Biochemist: The target is the RNase P protein component from Serpentinimonas.

Target sequence: MLAACATPHTPAGAHALVDTGLGRIRIGKQFDAVLRRAPVAKTPHFALHALALDPVPPPPGAAPALFPGNPHWLGALVPKRSARRAVTRNLVRRQIYALAPDLLAPLSPQAWVVRLRSPFARQQFPSAASDALRQSVRAELLQLLQGPRRA

Starting binder sequence: GEEELREEIPDIFMLFVQNRLPPEFRDAFEDAFYAEAYPPVSYDPDRPFDPREALEAQRALAEELFAKYPGAGEELKRELLRLIEEELARQ

Folding the sequences together gives this model.
Amino acid sequence: MLAACATPHTPAGAHALVDTGLGRIRIGKQFDAVLRRAPVAKTPHFALHALALDPVPPPPGAAPALFPGNPHWLGALVPKRSARRAVTRNLVRRQIYALAPDLLAPLSPQAWVVRLRSPFARQQFPSAASDALRQSVRAELLQLLQGPRRA
Amino acid sequence: GEEELREEIPDIFMLFVQNRLPPEFRDAFEDAFYAEAYPPVSYDPDRPFDPREALEAQRALAEELFAKYPGAGEELKRELLRLIEEELARQ
């Protein structure tokens, strides 16, 4: 799904591109390609991996590109070793998908993986989900995702 | 569902990094694991995950990293290699 291509009344601004130009990374080969790149940012609990994408479409009849149809791609890697309870993993994924698209959309074509690299301390966050945990996750993700953009 | 990636092998390498390795070496070992030895998420029904191949990659990476970072120490190298060899024997 390509954003805003060829429409005669071309939607102004980034909001049209954000809505139509984001793929979700779902297959292992896509994750592998992005994770193979060294992190471009780290916080205590998160790492950001980024892979620049080639805008040139593949030739007719060739195998599809690894990241077809969208200029931007986003994946979340939340391993069980870093969040044992599923409610916690879902909380983290929801925060990633809520925050990252707007920060990714104004950049050149690329794929991001946000990875939970270590567990939040059970002693500090005993509940699998809480407002305190959500706020801590959100604040740290903002720190993670705004650093590369300012550089 | 698809939004939750399956873990395809025992997580020996990263559990060791998180629980045993001194903090000053953790970033380098973590980065190398995800670059060189992280097992693929299997969405390919024609190519099933091979736990032996993944463990062999982890063993090779351990040898490389402890050679590059000798300050991490021979005792920790032997511990990680032993854990990997024990899991290989179970495959």
């Amino acid at each position: 799904m390509l954003a805003a291509c060829a429409t005669p009344h071309t939607p102004a601004g980034a909001h049209a591109l954000v809505d139509t130009g984001l793929g979700r990374i779902r297959i292992g080969k896509q994750f592998d390609a992005v994770l193979r790149r060294a992190p471009v940012a780290k916080t205590p609990h998160f790492a950001l991996h980024a892979l620049a994408l080639d805008p040139v479409p593949p030739p007719p009849g060739a195998a599809p590109a690894l990241f077809p149809g969208n200029p931007h791609w986003l994946g979340a890697l939340v391993p069980k070793r870093s969040a044992r309870r599923a409610v916690t993993r879902n909380l983290v994924r929801r925060q990633i998908y809520a925050l990252a698209p707007d920060l990714l959309a104004p950049l050149s074509p690329q794929a991001w993986v946000v990875r939970l690299r270590s567990p939040f301390a059970r002693q500090q966050f005993p509940s699998a989900a809480s407002d305190a945990l959500r706020q801590s996750v959100r604040a740290e993700l903002l720190q993670l995702l705004q650093g590369p953009r300012r550089a | 569902g698809e939004e939750e990636l399956r873990e395809e092998i025992p997580d020996i390498f990263m559990l060791f990094v998180q629980n045993r390795l001194p903090p000053e070496f953790r970033d380098a070992f973590e980065d190398a694991f995800y670059a060189e030895a992280y097992p693929p998420v299997s969405y390919d029904p024609d190519r099933p995950f091979d736990p032996r191949e993944a463990l062999e990659a982890q063993r090779a990476l351990a040898e490389e990293l402890f050679a590059k970072y000798p300050g991490a120490g021979e005792e920790l190298k032997r511990e990680l290699l032993r854990l990997i060899e024990e899991e290989l024997a179970r495959q």

Structural biologist: All the structures and changes in binding here are computed, and none comes from a laboratory measurement.

Biochemist: What happens with Y34E and A35M, in the binder's second helix?

Structural biologist: Predicted binding is far weaker. The binder's Y34 hydrogen-bonds to target R81 and rests against R115, while A35 only grazes target L35 and R36. The mutant has no reliable placement on the target. Losing the aromatic ring is a plausible cause, but the bulkier methionine could also interfere.

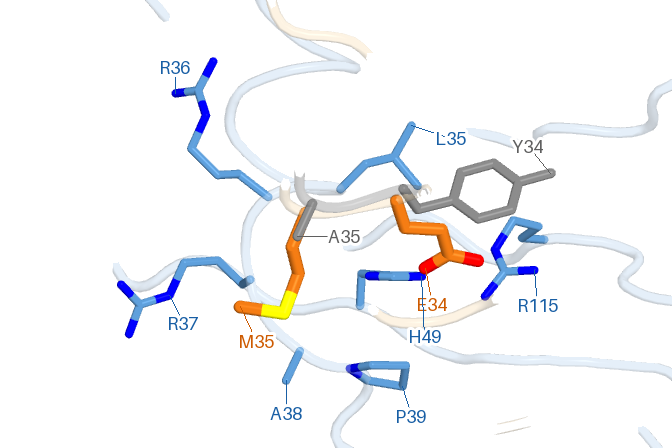
Y34E and A35M are overlaid on the starting pose near target L35, R36 and R115, with old side chains gray, new ones orange and target residues blue. Throughout, dashed lines are the polar contacts of just the one model drawn; a bond that most other predictions lack is treated as absent in the text.

Biochemist: How about E2R together with Y38N?

Structural biologist: That pair is expected to hurt badly. Binder E2, in the first helix, only brushes target R26, whereas Y38, in the second, lies against the target's L35 and L77. No dependable pose emerges. A small, polar asparagine probably suits those leucines poorly, though its effect can't be separated from the charge reversal.

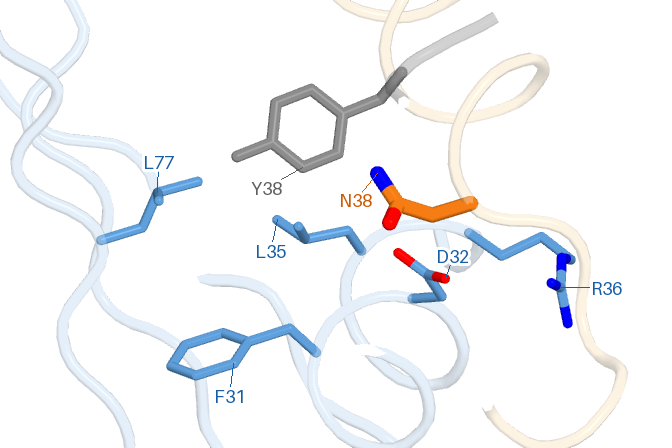
Y38N is overlaid on the starting pose beside target L35 and L77.

Biochemist: And D31S on its own?

Structural biologist: It ranks far worse. D31, on the binder's second helix, sits against target P39 and forms a salt bridge with K42. Serine has no charge to offer the lysine, which may be why the model can no longer place the binder with confidence.

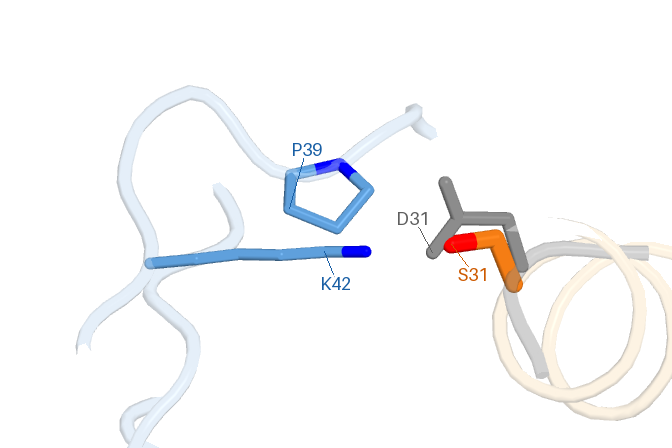
D31S is overlaid on the starting pose near target P39 and K42.

Biochemist: What does D31T do?

Structural biologist: It too is predicted to diminish binding sharply, and the pose is again uncertain. Threonine's extra methyl group could in principle lean on target P39, but it is just as neutral as serine. Both results suggest that aspartate's pairing with K42 matters.

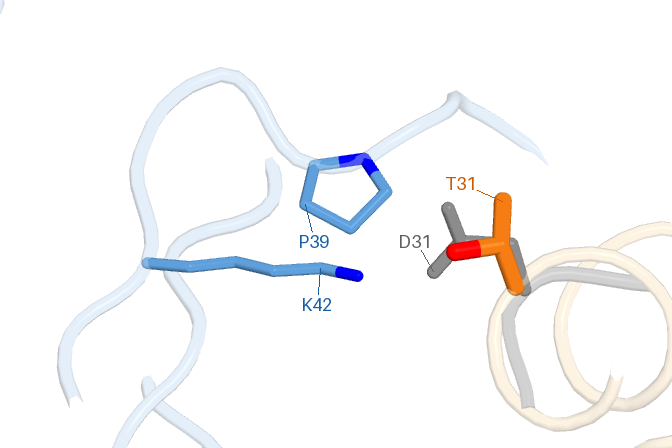
D31T is overlaid on the starting pose next to target P39 and K42.

Biochemist: How does Y38I compare with the starting design?

Structural biologist: Predicted binding is about the same, so it isn't kept. Where tyrosine nestles against target L35 and L77, isoleucine only skims D32, L35 and R36. The ring seems dispensable, at least when another hydrophobic side chain takes its place.

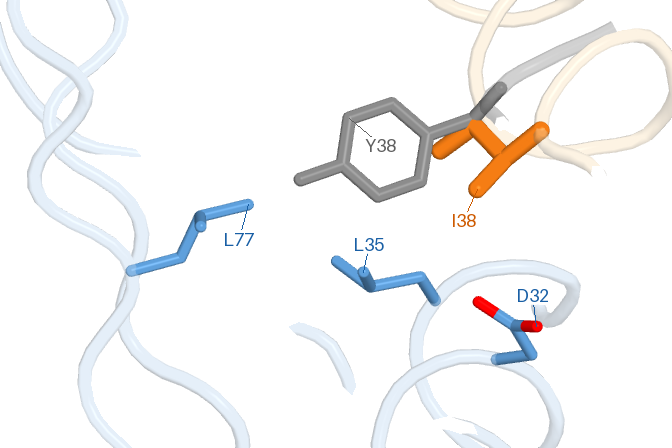
Y38I is shown with target D32, L35 and L77.

Biochemist: What about P10E, in the first helix?

Structural biologist: This mutant is expected to be a much stronger binder, and it becomes the current lead. Proline makes no consistent contact, while glutamate forms a salt bridge with target R81. The pose also shifts: binder L15 meets R81, and binder P39 settles against target D32 and R36. Meanwhile binder Q18 loses its hydrogen bond to the R117 backbone, and Y38 leaves L77. The gain could come from the charge, from removing a proline that strains the helix, or from the new pose.

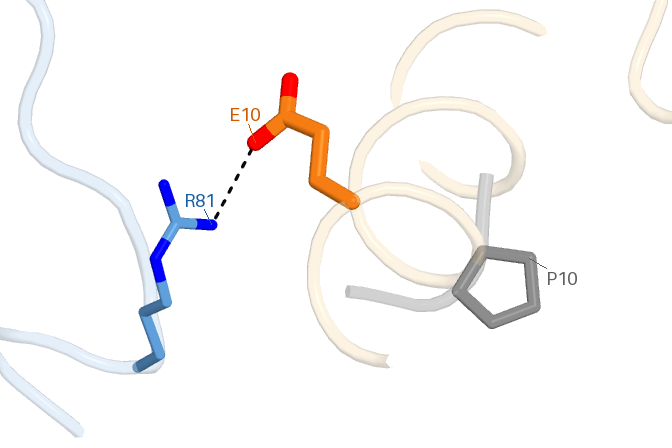
P10E is shown beside target R81, with the old binder overlaid on the new pose.

Biochemist: With that in place, what does Q18L do?

Structural biologist: It is predicted to boost binding and joins P10E in the current lead. In the shifted pose, this first-helix glutamine simply rests against target R81. Leucine keeps that contact and adds S118, although binder L15 slips off R81. With the earlier hydrogen bond already gone, a nonpolar side chain may fit better here.

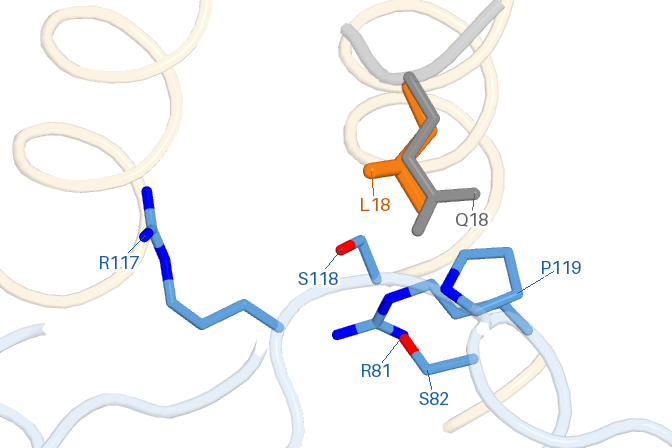
Q18L is shown near target R81, R117 and S118.

Biochemist: And G1D, at the binder's N-terminus?

Structural biologist: It ranks about level with the current lead and is left out. Neither glycine nor aspartate makes lasting contact with the target, so the added charge has no steady partner there. Binder L15 returns to target R81, with no evident benefit.

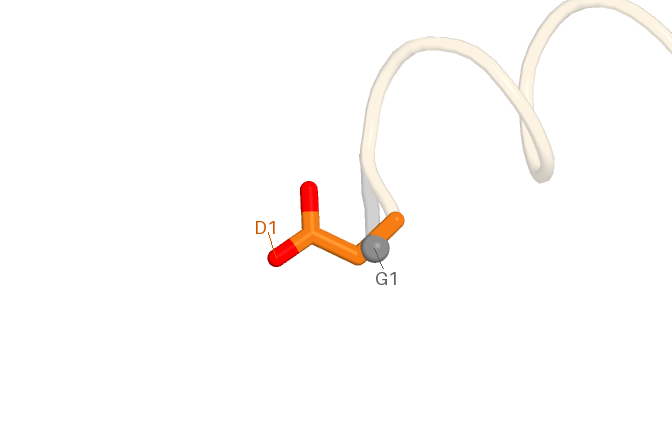
G1D is shown with no target residue close enough to draw.

Biochemist: How do Y34V and A35Y fare together?

Structural biologist: They are expected to hurt a great deal. In the current lead, binder Y34 lies against target L35 and R115 and hydrogen-bonds to R81, while A35 hardly reaches R36. The mutant has no trustworthy pose. Valine lacks tyrosine's reach and hydroxyl, and a ring one position along points in another direction, where it may crowd the target. Either replacement could be responsible.

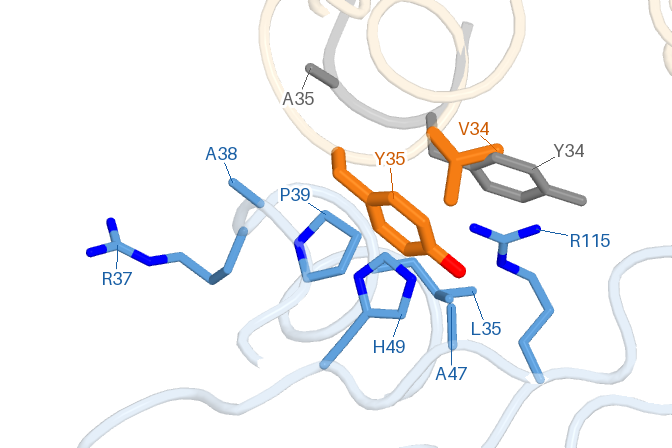
Y34V and A35Y are overlaid on the lead's pose near target L35, P39 and R115.

Biochemist: What about D31Y with Y34D?

Structural biologist: This is expected to be a far weaker binder, and the model can't settle on a placement. The replacements remove both the aspartate that pairs with target K42 and the tyrosine that spans L35, R81 and R115. The helix still carries an acid and a ring, so their exact positions seem to matter.

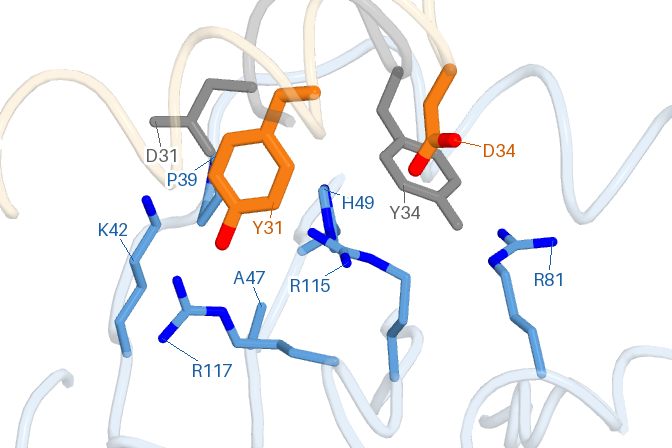
D31Y and Y34D are overlaid on the lead's pose among target K42, R81 and R115.

Biochemist: And E30D with D31E?

Structural biologist: Predicted binding is much weaker. Binder E30 lies along target R115 and R117 and forms salt bridges with both, while its neighbor D31 pairs with K42. The mutant keeps the charges yet has no convincing pose. Side-chain length probably matters at one or both positions.

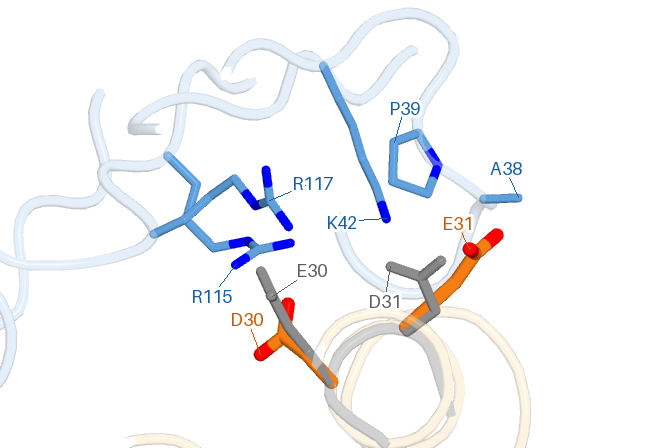
E30D and D31E are overlaid on the lead's pose near target K42, R115 and R117.

Biochemist: What does E30M do alone?

Structural biologist: It ranks far below the current lead, with the binder's position left uncertain. Methionine is long enough to lie along target R115 and R117, but it cannot form glutamate's salt bridges. I infer that these arginines need a negative partner as well as a surface to rest against.

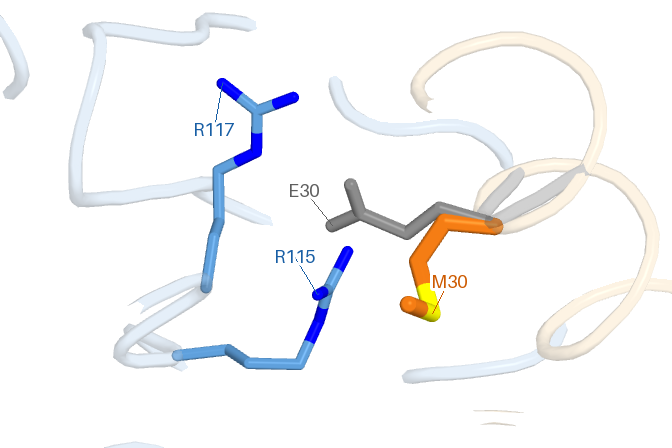
E30M is overlaid on the lead's pose beside target R115 and R117.

Biochemist: Back in the first helix, how does E10N fare?

Structural biologist: Predicted binding is essentially unchanged, and E10 stays. Asparagine gives up the salt bridge and only grazes target R81. That suggests the earlier gain from P10E owes more to removing proline, or to the accompanying shift in pose, than to adding charge.

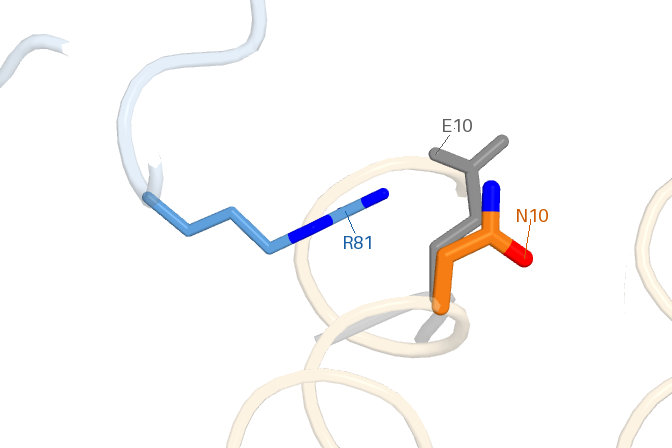
E10N is shown next to target R81.

Biochemist: And D11E, next door?

Structural biologist: That replacement is predicted to diminish binding greatly. Binder D11 both touches target R81 and forms a salt bridge with it. Glutamate keeps the touch but loses the bridge, and binder E30 also stops lying against R117. The extra methylene probably puts the carboxylate out of position.

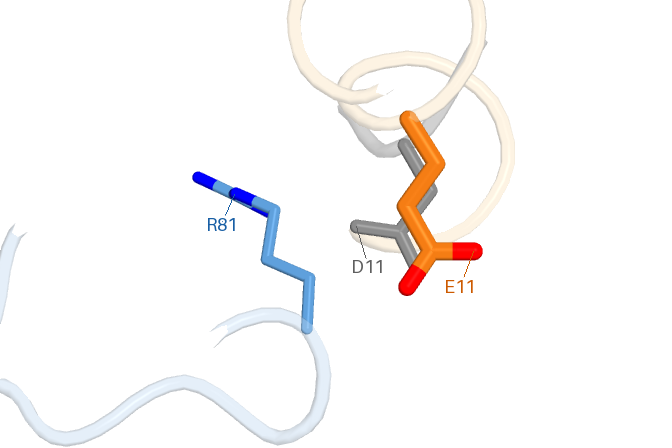
D11E is shown next to target R81.

Biochemist: What comes of P40F with Y43V?

Structural biologist: The pair is expected to help, and both enter the current lead. Position 40, in the binder's second helix, has no steady target contact as either proline or phenylalanine. In the following loop, Y43 lies against target D32, A33 and R36, whereas V43 makes a backbone-to-backbone hydrogen bond with G28.

Elsewhere, binder E7 gains a salt bridge with target K80, and E10 and L15 settle against R81. Binder L18 leaves R81, and R6 loses its salt bridge with target D32. A smaller side chain may let the loop approach differently, or removing proline may reshape the helix, so neither replacement can take the credit alone.

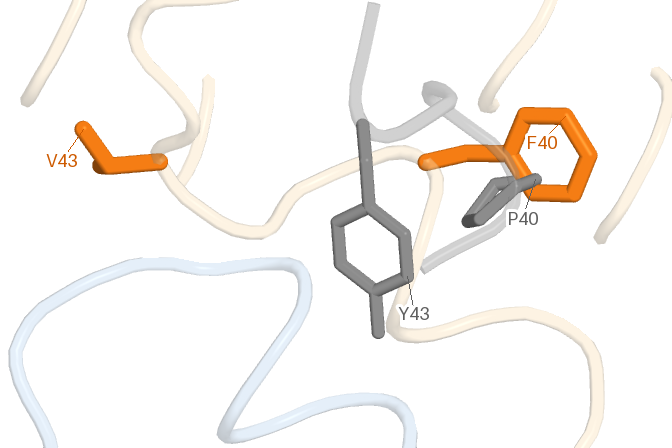
P40F and Y43V are shown with the old binder overlaid on the new pose and no target residue close enough to draw.

Biochemist: Which design is best overall?

Structural biologist: The one carrying P10E, Q18L, P40F and Y43V. Its predicted binding is far stronger than the starting design's, and its interface is modelled with confidence.

Final binder sequence: GEEELREEIEDIFMLFVLNRLPPEFRDAFEDAFYAEAYPFVSVDPDRPFDPREALEAQRALAEELFAKYPGAGEELKRELLRLIEEELARQ

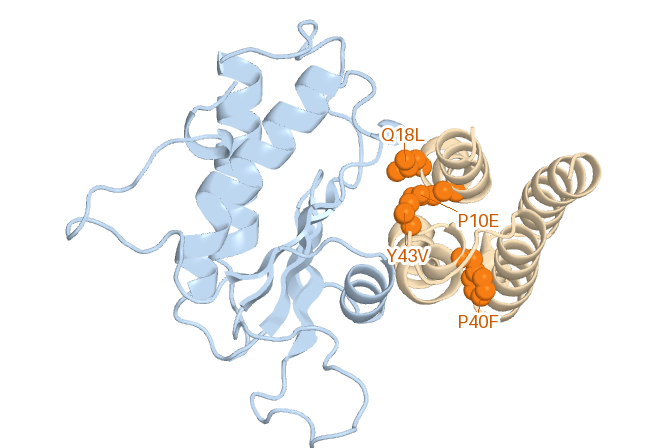
The whole final complex is shown with the target pale blue, the binder pale orange and the side chains that differ from the start as orange spheres.

Biochemist: So what does this target want from a binder?

Structural biologist: The predictions favor precisely placed acids facing its lysines and arginines. The best-supported are binder D11 for target R81, E30 for R115 and R117, and D31 for K42. Binder E7 and D27 also pair with target K80 and with K42 and R117, respectively, though neither is varied here.

Tyrosine looks preferable at binder position 34, where it lies against target L35, L77 and R115 and hydrogen-bonds to R81, although it is only ever replaced alongside another residue. Position 38, near those leucines, accepts tyrosine or isoleucine. Leucine is favored over glutamine at 18, and either glutamate or asparagine serves at 10. F40 and V43 are favored as a pair, with the binder's loop lying along target I27, G28, K29 and D32.

The predictions argue against proline at 10, neutral side chains at 30 or 31, lengthening D11, and exchanging the acids at 30 and 31. On this surface, the reach of an acid appears to matter along with its charge.